The target was the transcription regulator PadR N-terminal domain-containing protein from Pseudomonadota.

Target sequence: MCALIRTQLMIDPALMQELRRGTLVLAVLSVLKQGEACGADVRVRLAQACLPIEEGALYPMLRRLESQSLLVSERRPEGSRLKRMYQLSEAGAAAHTAMFEQWRSFTESLVHLNGGNQ

Starting binder sequence: SLAERIQRAHARGDWREFVRLFAELERRAREAEASGRLSSSDIADLDMLEDMYPEKAEYYRRLRALQ

Backbone model:
Amino acid sequence: MCALIRTQLMIDPALMQELRRGTLVLAVLSVLKQGEACGADVRVRLAQACLPIEEGALYPMLRRLESQSLLVSERRPEGSRLKRMYQLSEAGAAAHTAMFEQWRSFTESLVHLNGGNQ
Amino acid sequence: SLAERIQRAHARGDWREFVRLFAELERRAREAEASGRLSSSDIADLDMLEDMYPEKAEYYRRLRALQ
Repeated sequence: MCALIRTQLMIDPALMQELRRGTLVLAVLSVLKQGEACGADVRVRLAQACLPIEEGALYPMLRRLESQSLLVSERRPEGSRLKRMYQLSEAGAAAHTAMFEQWRSFTESLVHLNGGNQ
Repeated sequence: SLAERIQRAHARGDWREFVRLFAELERRAREAEASGRLSSSDIADLDMLEDMYPEKAEYYRRLRALQ
């Protein structure tokens, strides 16, 4: 499913992390745009989309995005425990739209730089 | 941090240490809730660990309830 280009070429992991670093916030917002989710669900859906994130990075990011009012969360009963569910705020949805359009623009620019049209 | 120690205990399979530290975190989170400090990192850390290790957290709580 996810194709990693590591088996034939020795690519510095830090370089690949630079490539991914600018997209992870947008990726998390994209998951939450589809509906509310707990952190574990966000991780699973990112992995399924070939954008895996470590727990050590995800939970601080969720806390930061909530502190910036881009997410809201609530504790929800599930059996004998409380489960924290996250969803986009209105500001978060607006940020997602703007960030996705900017990402599309970046992608078009990179395609152009890599040989684009004739 | 206490959450980091819990995660390391989990990774080692050190159930005794996991339970001991998880109980301490839960106590601190409950104190923060009772004090109205709902933005406490202890509450956030507890929620994170419940999310990461739901089966172990539930098992621990069931054991506590039987005591």

All structures and binding outcomes described here were computed, and none was measured.

The first variant carried L38→I in a binder loop and was predicted to bind far worse than the starting design, which remained the baseline. L38 had made no lasting contact with the target, yet the variant could not be placed reliably. The contacts did not explain the loss.

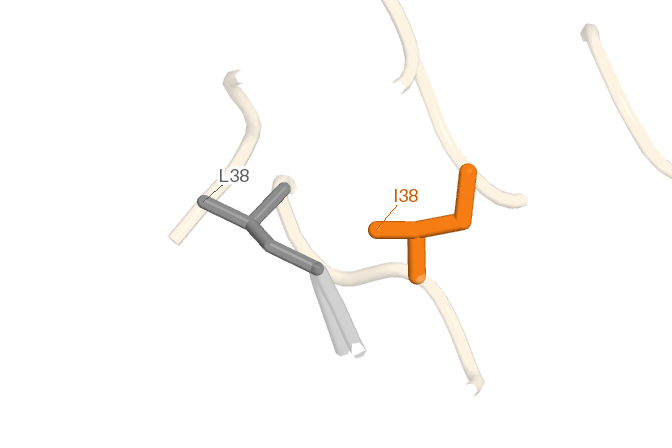
L38→I overlaid on the baseline pose, with the old side chain gray and the new one orange; target residues, blue in other close-ups, are too distant to appear. Only one of the repeated predictions is pictured each time, with dashes for its possible hydrogen bonds; the text follows the consensus of the predictions, so the two can differ.

Together, E50→T, M52→I and R61→Q were predicted to weaken binding greatly. In helix 3, the E50 backbone had hydrogen-bonded to target R81 and M52 had rested against target E55 and Y59, while R61 in helix 4 had only grazed the target. No dependable pose remained. Two β-branched residues may have strained helix 3, but no mutation was isolated.

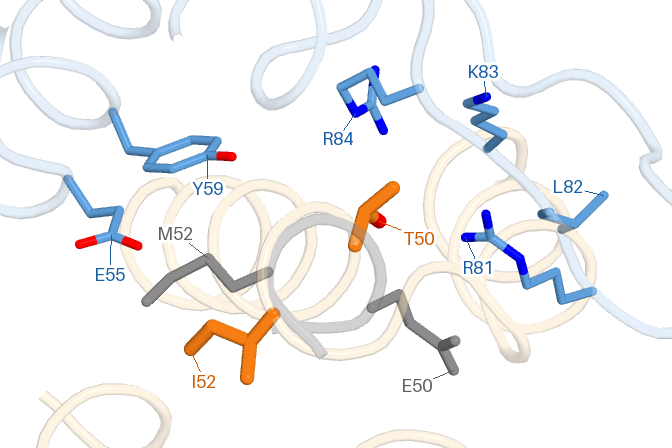
M52→I and E50→T overlaid on the baseline pose, near target E55, Y59 and R81.

Q7→R, in helix 1, came out far behind in the prediction. Q7 had no persistent target partner, so no lost contact accounted for the variant's uncertain placement.

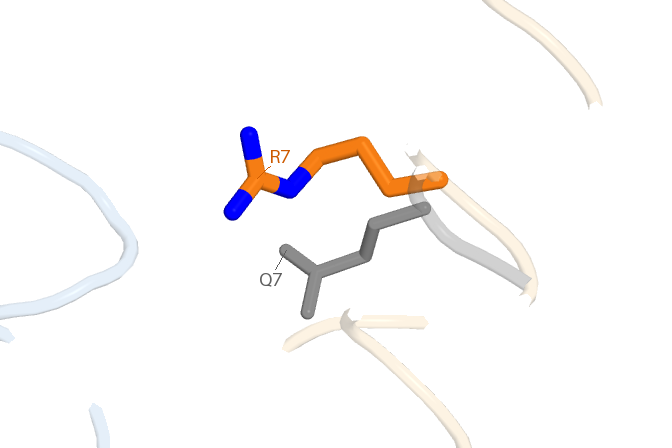
Q7→R overlaid on the baseline pose, with no target residue close enough to show.

With L46→D, M48→R and E58→A, predicted binding was sharply reduced. Binder M48 had lain against target Y59, whereas L46 and E58 had only brushed target R75 and S80, respectively. The new complex was poorly defined, perhaps because a charge had replaced a nonpolar partner of the tyrosine ring.

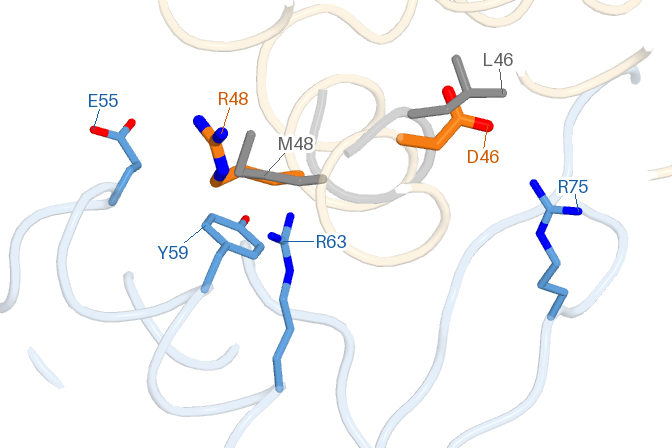
M48→R and L46→D overlaid on the baseline pose, with target E55, Y59, R63 and R75.

The combination of M48→A, K56→Y and R62→I was predicted to be very harmful, and it gave no reliable pose. Binder K56 and R62, in helix 4, had lacked stable target contacts. Shortening M48 probably removed packing against target Y59, although the other mutations may have contributed.

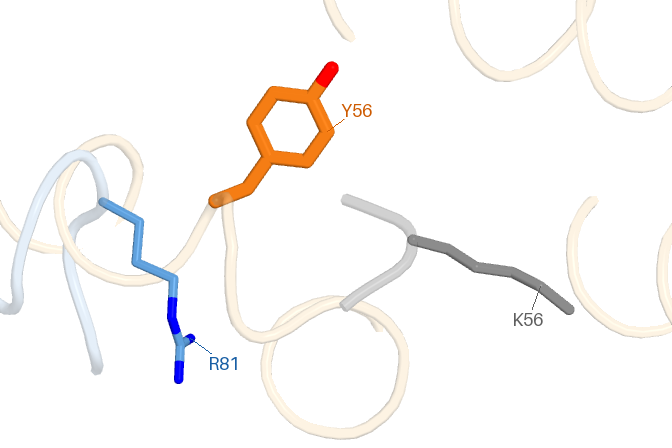
K56→Y overlaid on the baseline pose, near target R81.

A variant with V19→A in helix 2 was predicted to bind much worse. V19 had not steadily engaged the target, yet the binder's position became uncertain. The smaller side chain may have loosened the binder's own fold.

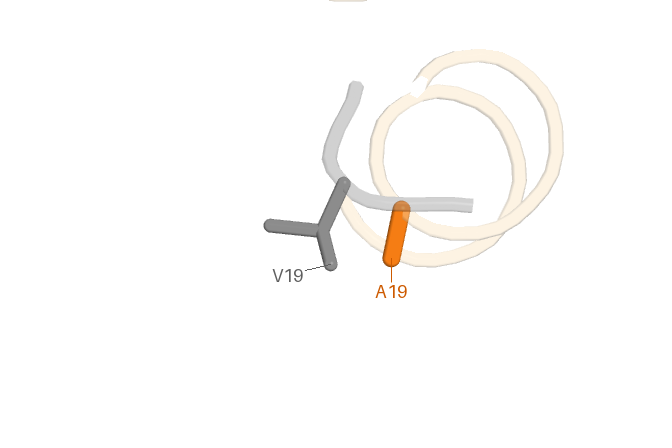
V19→A overlaid on the baseline pose, with no target residue in range.

Predicted binding was greatly reduced by E33→R, A44→K and D45→I. E33 in helix 2 had formed a salt bridge with target R75. In helix 3, D45 had bridged to target R63, which A44 also met through packing and a backbone hydrogen bond. Removing two acids and adding two bases plausibly repelled these arginines, and no clear pose emerged.

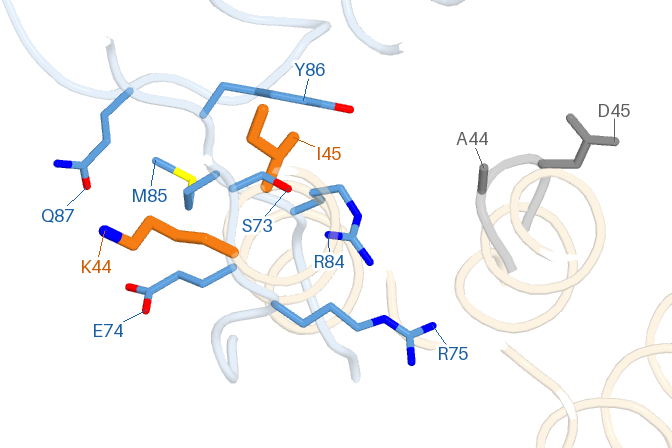
A44→K and D45→I overlaid on the baseline pose, with target residues including R75, R84 and Y86.

The helix 3 mutations D47→E, M48→L and M52→F came out far behind in the prediction. Binder D47 had formed salt bridges with target R75 and R84, and both methionines had touched target Y59. Charge and nonpolar character were conserved, so the failure to find a settled pose suggested that length or shape mattered at one or more of these sites.

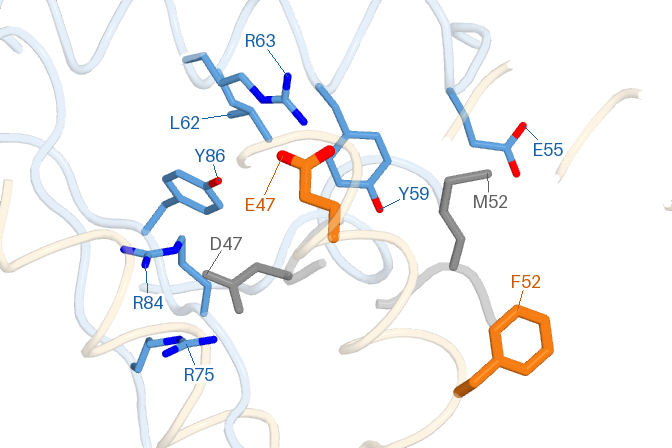
M52→F and D47→E overlaid on the baseline pose, with target residues including E55, Y59, R75 and R84.

A57→V, made in helix 4 of the still unchanged starting design, was predicted to strengthen binding greatly. Neither side chain made a steady target contact, but the binder shifted. Its E33 switched salt-bridge partners from target R75 to R84, and its L38 gained a backbone hydrogen bond to target R63 and packing against target S67. Target R63 lost its hydrogen bond with the binder's A44 backbone and its salt bridge with binder D45. The bulkier valine may have acted indirectly, by adjusting packing between the binder's helices. This variant became the baseline.

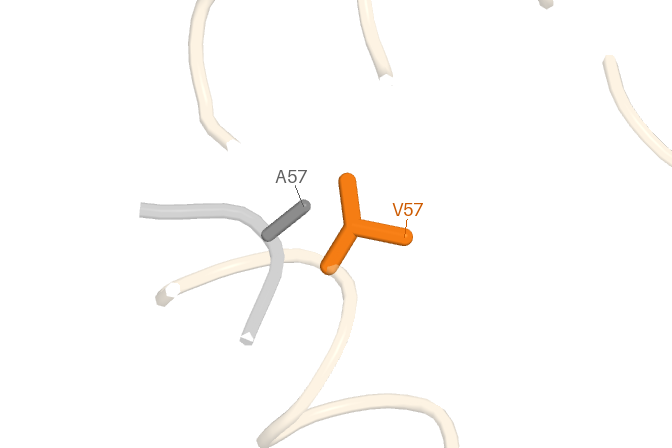
A57→V, with no target residue close enough to show.

I43→L, in helix 3, was predicted to be very harmful relative to the new baseline. Both isomers lay against target R63, and binder D47 even gained a salt bridge to that arginine. The contacts offered no explanation.

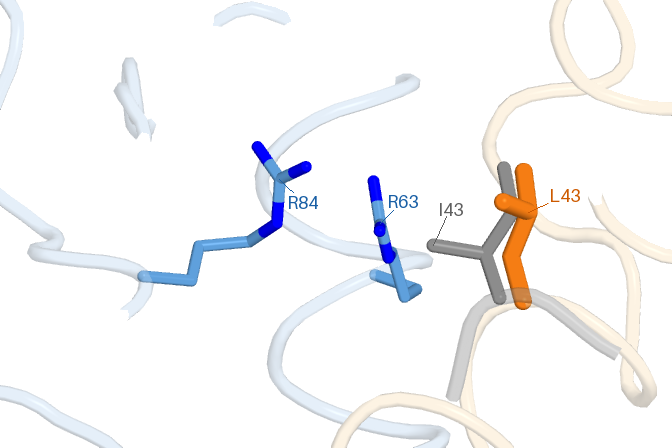
I43→L, with target R63 and R84.

The variant combining L38→I, S39→D and E58→P was predicted to bind worse. In the binder loop, I38 kept the backbone hydrogen bond to target R63 and the packing against target E66 and S67, while D39 settled against S67, which serine had only skimmed. Binder P58 touched target S80 and R81 but lacked the glutamate's hydrogen bond to S80. That loss, or proline's poor fit in a helix, may have been responsible.

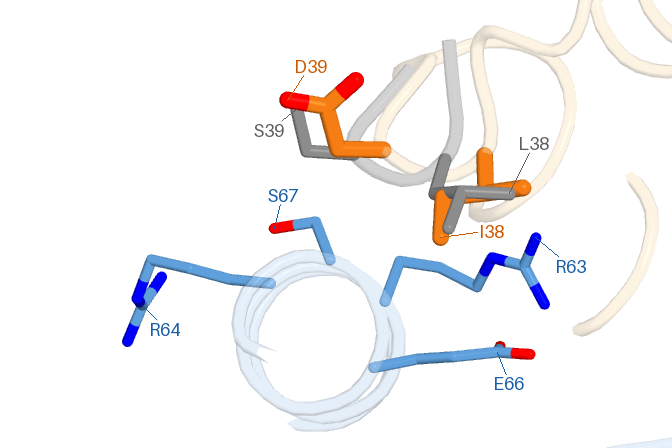
L38→I and S39→D, with target R63, R64, E66 and S67.

On its own, E58→A came out far behind in the prediction. The glutamate's hydrogen bond and packing with target S80 gave way to a glancing contact, and the binder moved. Its E33 returned from target R84 to R75, its L38 lost the contacts with target R63 and S67, and its D45 and E50 regained their original bonds to target R63 and R81. E58 therefore appeared to help hold the newer pose.

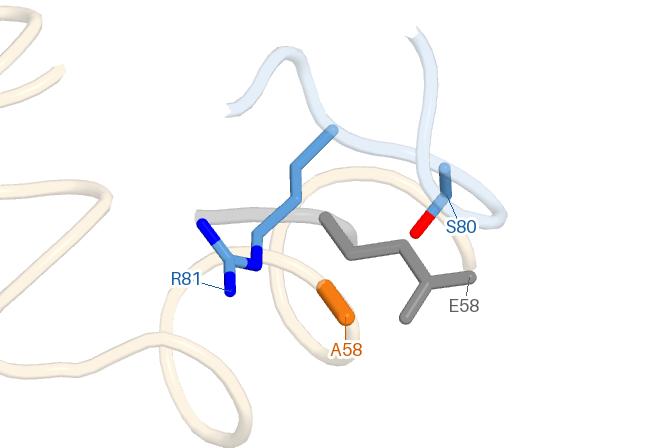
E58→A, with target S80 and R81.

P54→W, in helix 4, was predicted to weaken binding. Proline had rested on target R81. Tryptophan kept that contact and added packing and a hydrogen bond with target S80, while binder D51 gained a salt bridge to R81. However, binder E33 lost target R84, and binder L38 lost its hold on target R63 and S67. The large ring seemed to gain local contacts at the expense of distant ones.

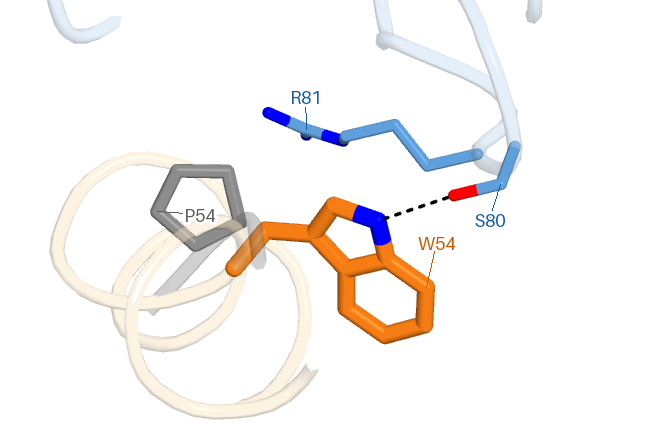
P54→W, with target S80 and R81.

With E33→R alone, predicted binding was sharply reduced. The glutamate had paired with target R84, and the variant had no trustworthy pose. Reversing the charge probably turned attraction into repulsion.

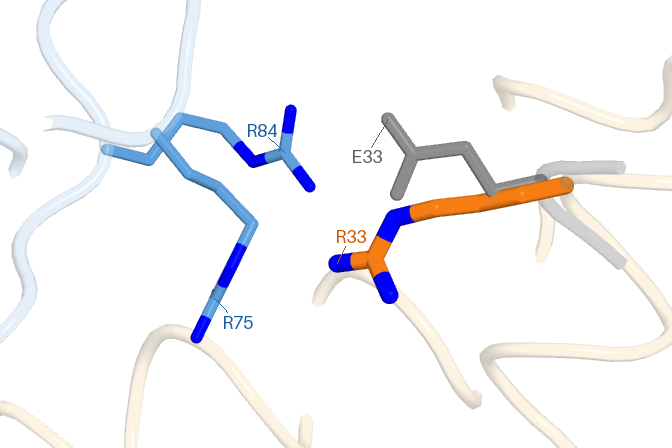
E33→R overlaid on the baseline pose, with target R75 and R84.

A variant bearing E33→L, D51→W and E58→N was predicted to bind far worse and could not be positioned with confidence. It removed the acidic partners of target R84 and S80, along with binder D51, which had hydrogen-bonded to target Y59 and the backbone of target A40. Tryptophan was unlikely to reproduce those bonds, but its share of the loss was unknown.

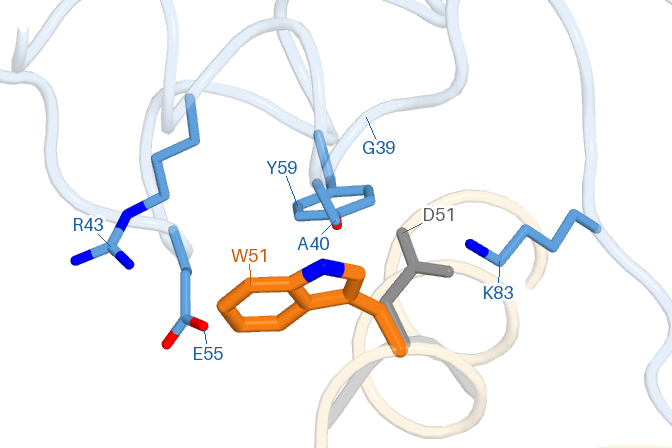
D51→W overlaid on the baseline pose, with target residues including G39, A40 and Y59.

L38→Y, A44→I and E50→I were jointly predicted to be very harmful. In the baseline, binder L38 lay against target E66 and S67, A44 fitted against target Y59 and P60, and E50 formed a salt bridge with target R75. Crowding at the first two sites or the missing charge could explain why no convincing pose was found.

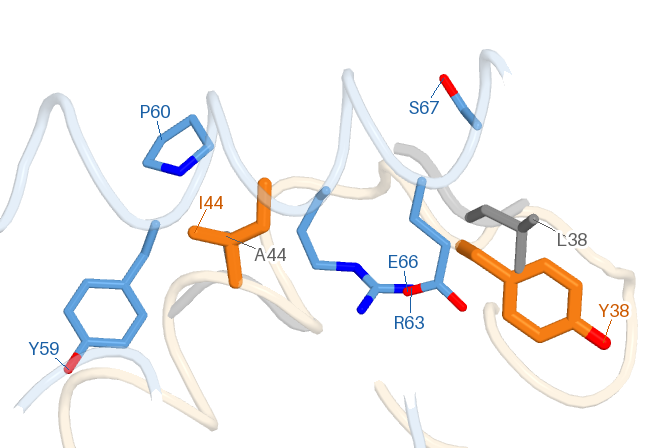
A44→I and L38→Y overlaid on the baseline pose, with target Y59, P60, R63, E66 and S67.

With R30→E, R37→E and L38→I, predicted binding was improved, and all three were kept. Binder positions 30, in helix 2, and 37, in the loop, had no stable target contact before or after, and I38 preserved the leucine's contacts with target R63, E66 and S67. A more negative binder may have suited this arginine-rich surface through longer-range attraction. No single mutation could be credited, and L38→I alone had been predicted to be very harmful in the starting design.

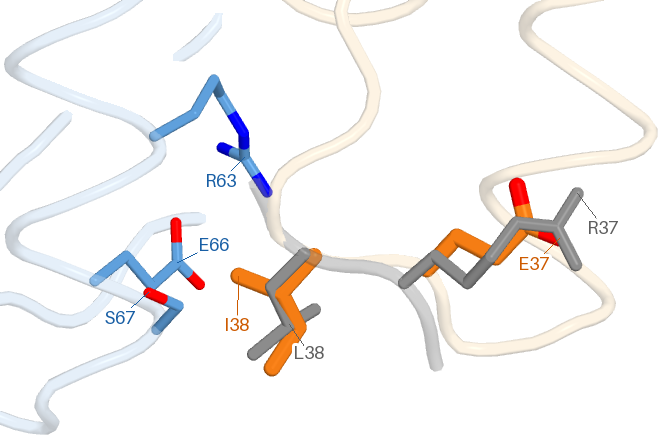
L38→I and R37→E, with target R63, E66 and S67.

The best design thus carried R30→E, R37→E, L38→I and A57→V. It was predicted to bind far better than the starting design, with a confidently modelled interface.

Final binder sequence: SLAERIQRAHARGDWREFVRLFAELERRAEEAEASGEISSSDIADLDMLEDMYPEKVEYYRRLRALQ

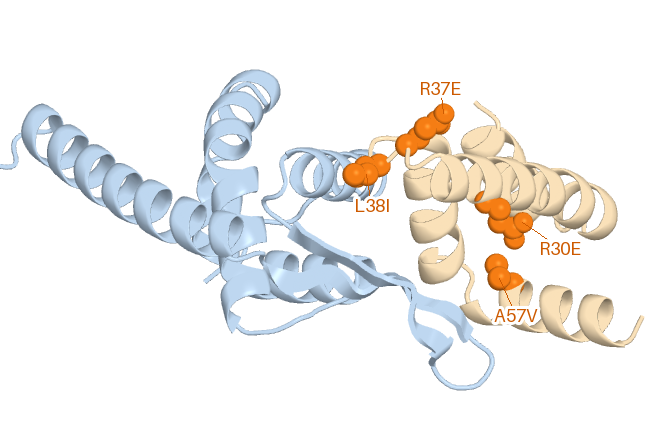
The final complex, with the target pale blue, the binder pale orange and the side chains that differ from the start shown as orange spheres.

Overall, the predictions favored acidic binder side chains facing the target's arginines: E33 with target R84, D47 with target R75 and R84, E50 with target R75, and E58 with target R81 and neighboring S80. Binder D51 added hydrogen bonds to target Y59 and the A40 backbone. Helix 3 also supplied nonpolar packing, with I43 against target R63, a small A44 against target Y59 and P60, M48 against target E55 and Y59, and M52 against target E55. On the flanks, binder I38 met target R63, E66 and S67, binder S39 hydrogen-bonded to S67, and the compact P54 lay on target R81. Away from direct contact, the predictions favored valine at binder position 57 and, in combination with I38, glutamates at 30 and 37.

They disfavored a positive charge at binder position 33, alanine at 58, tryptophan at 54 and every tested combination that altered helix 3. Even mild mutations such as I43→L and V19→A carried large predicted costs, and additional contacts did not by themselves signal better predicted binding.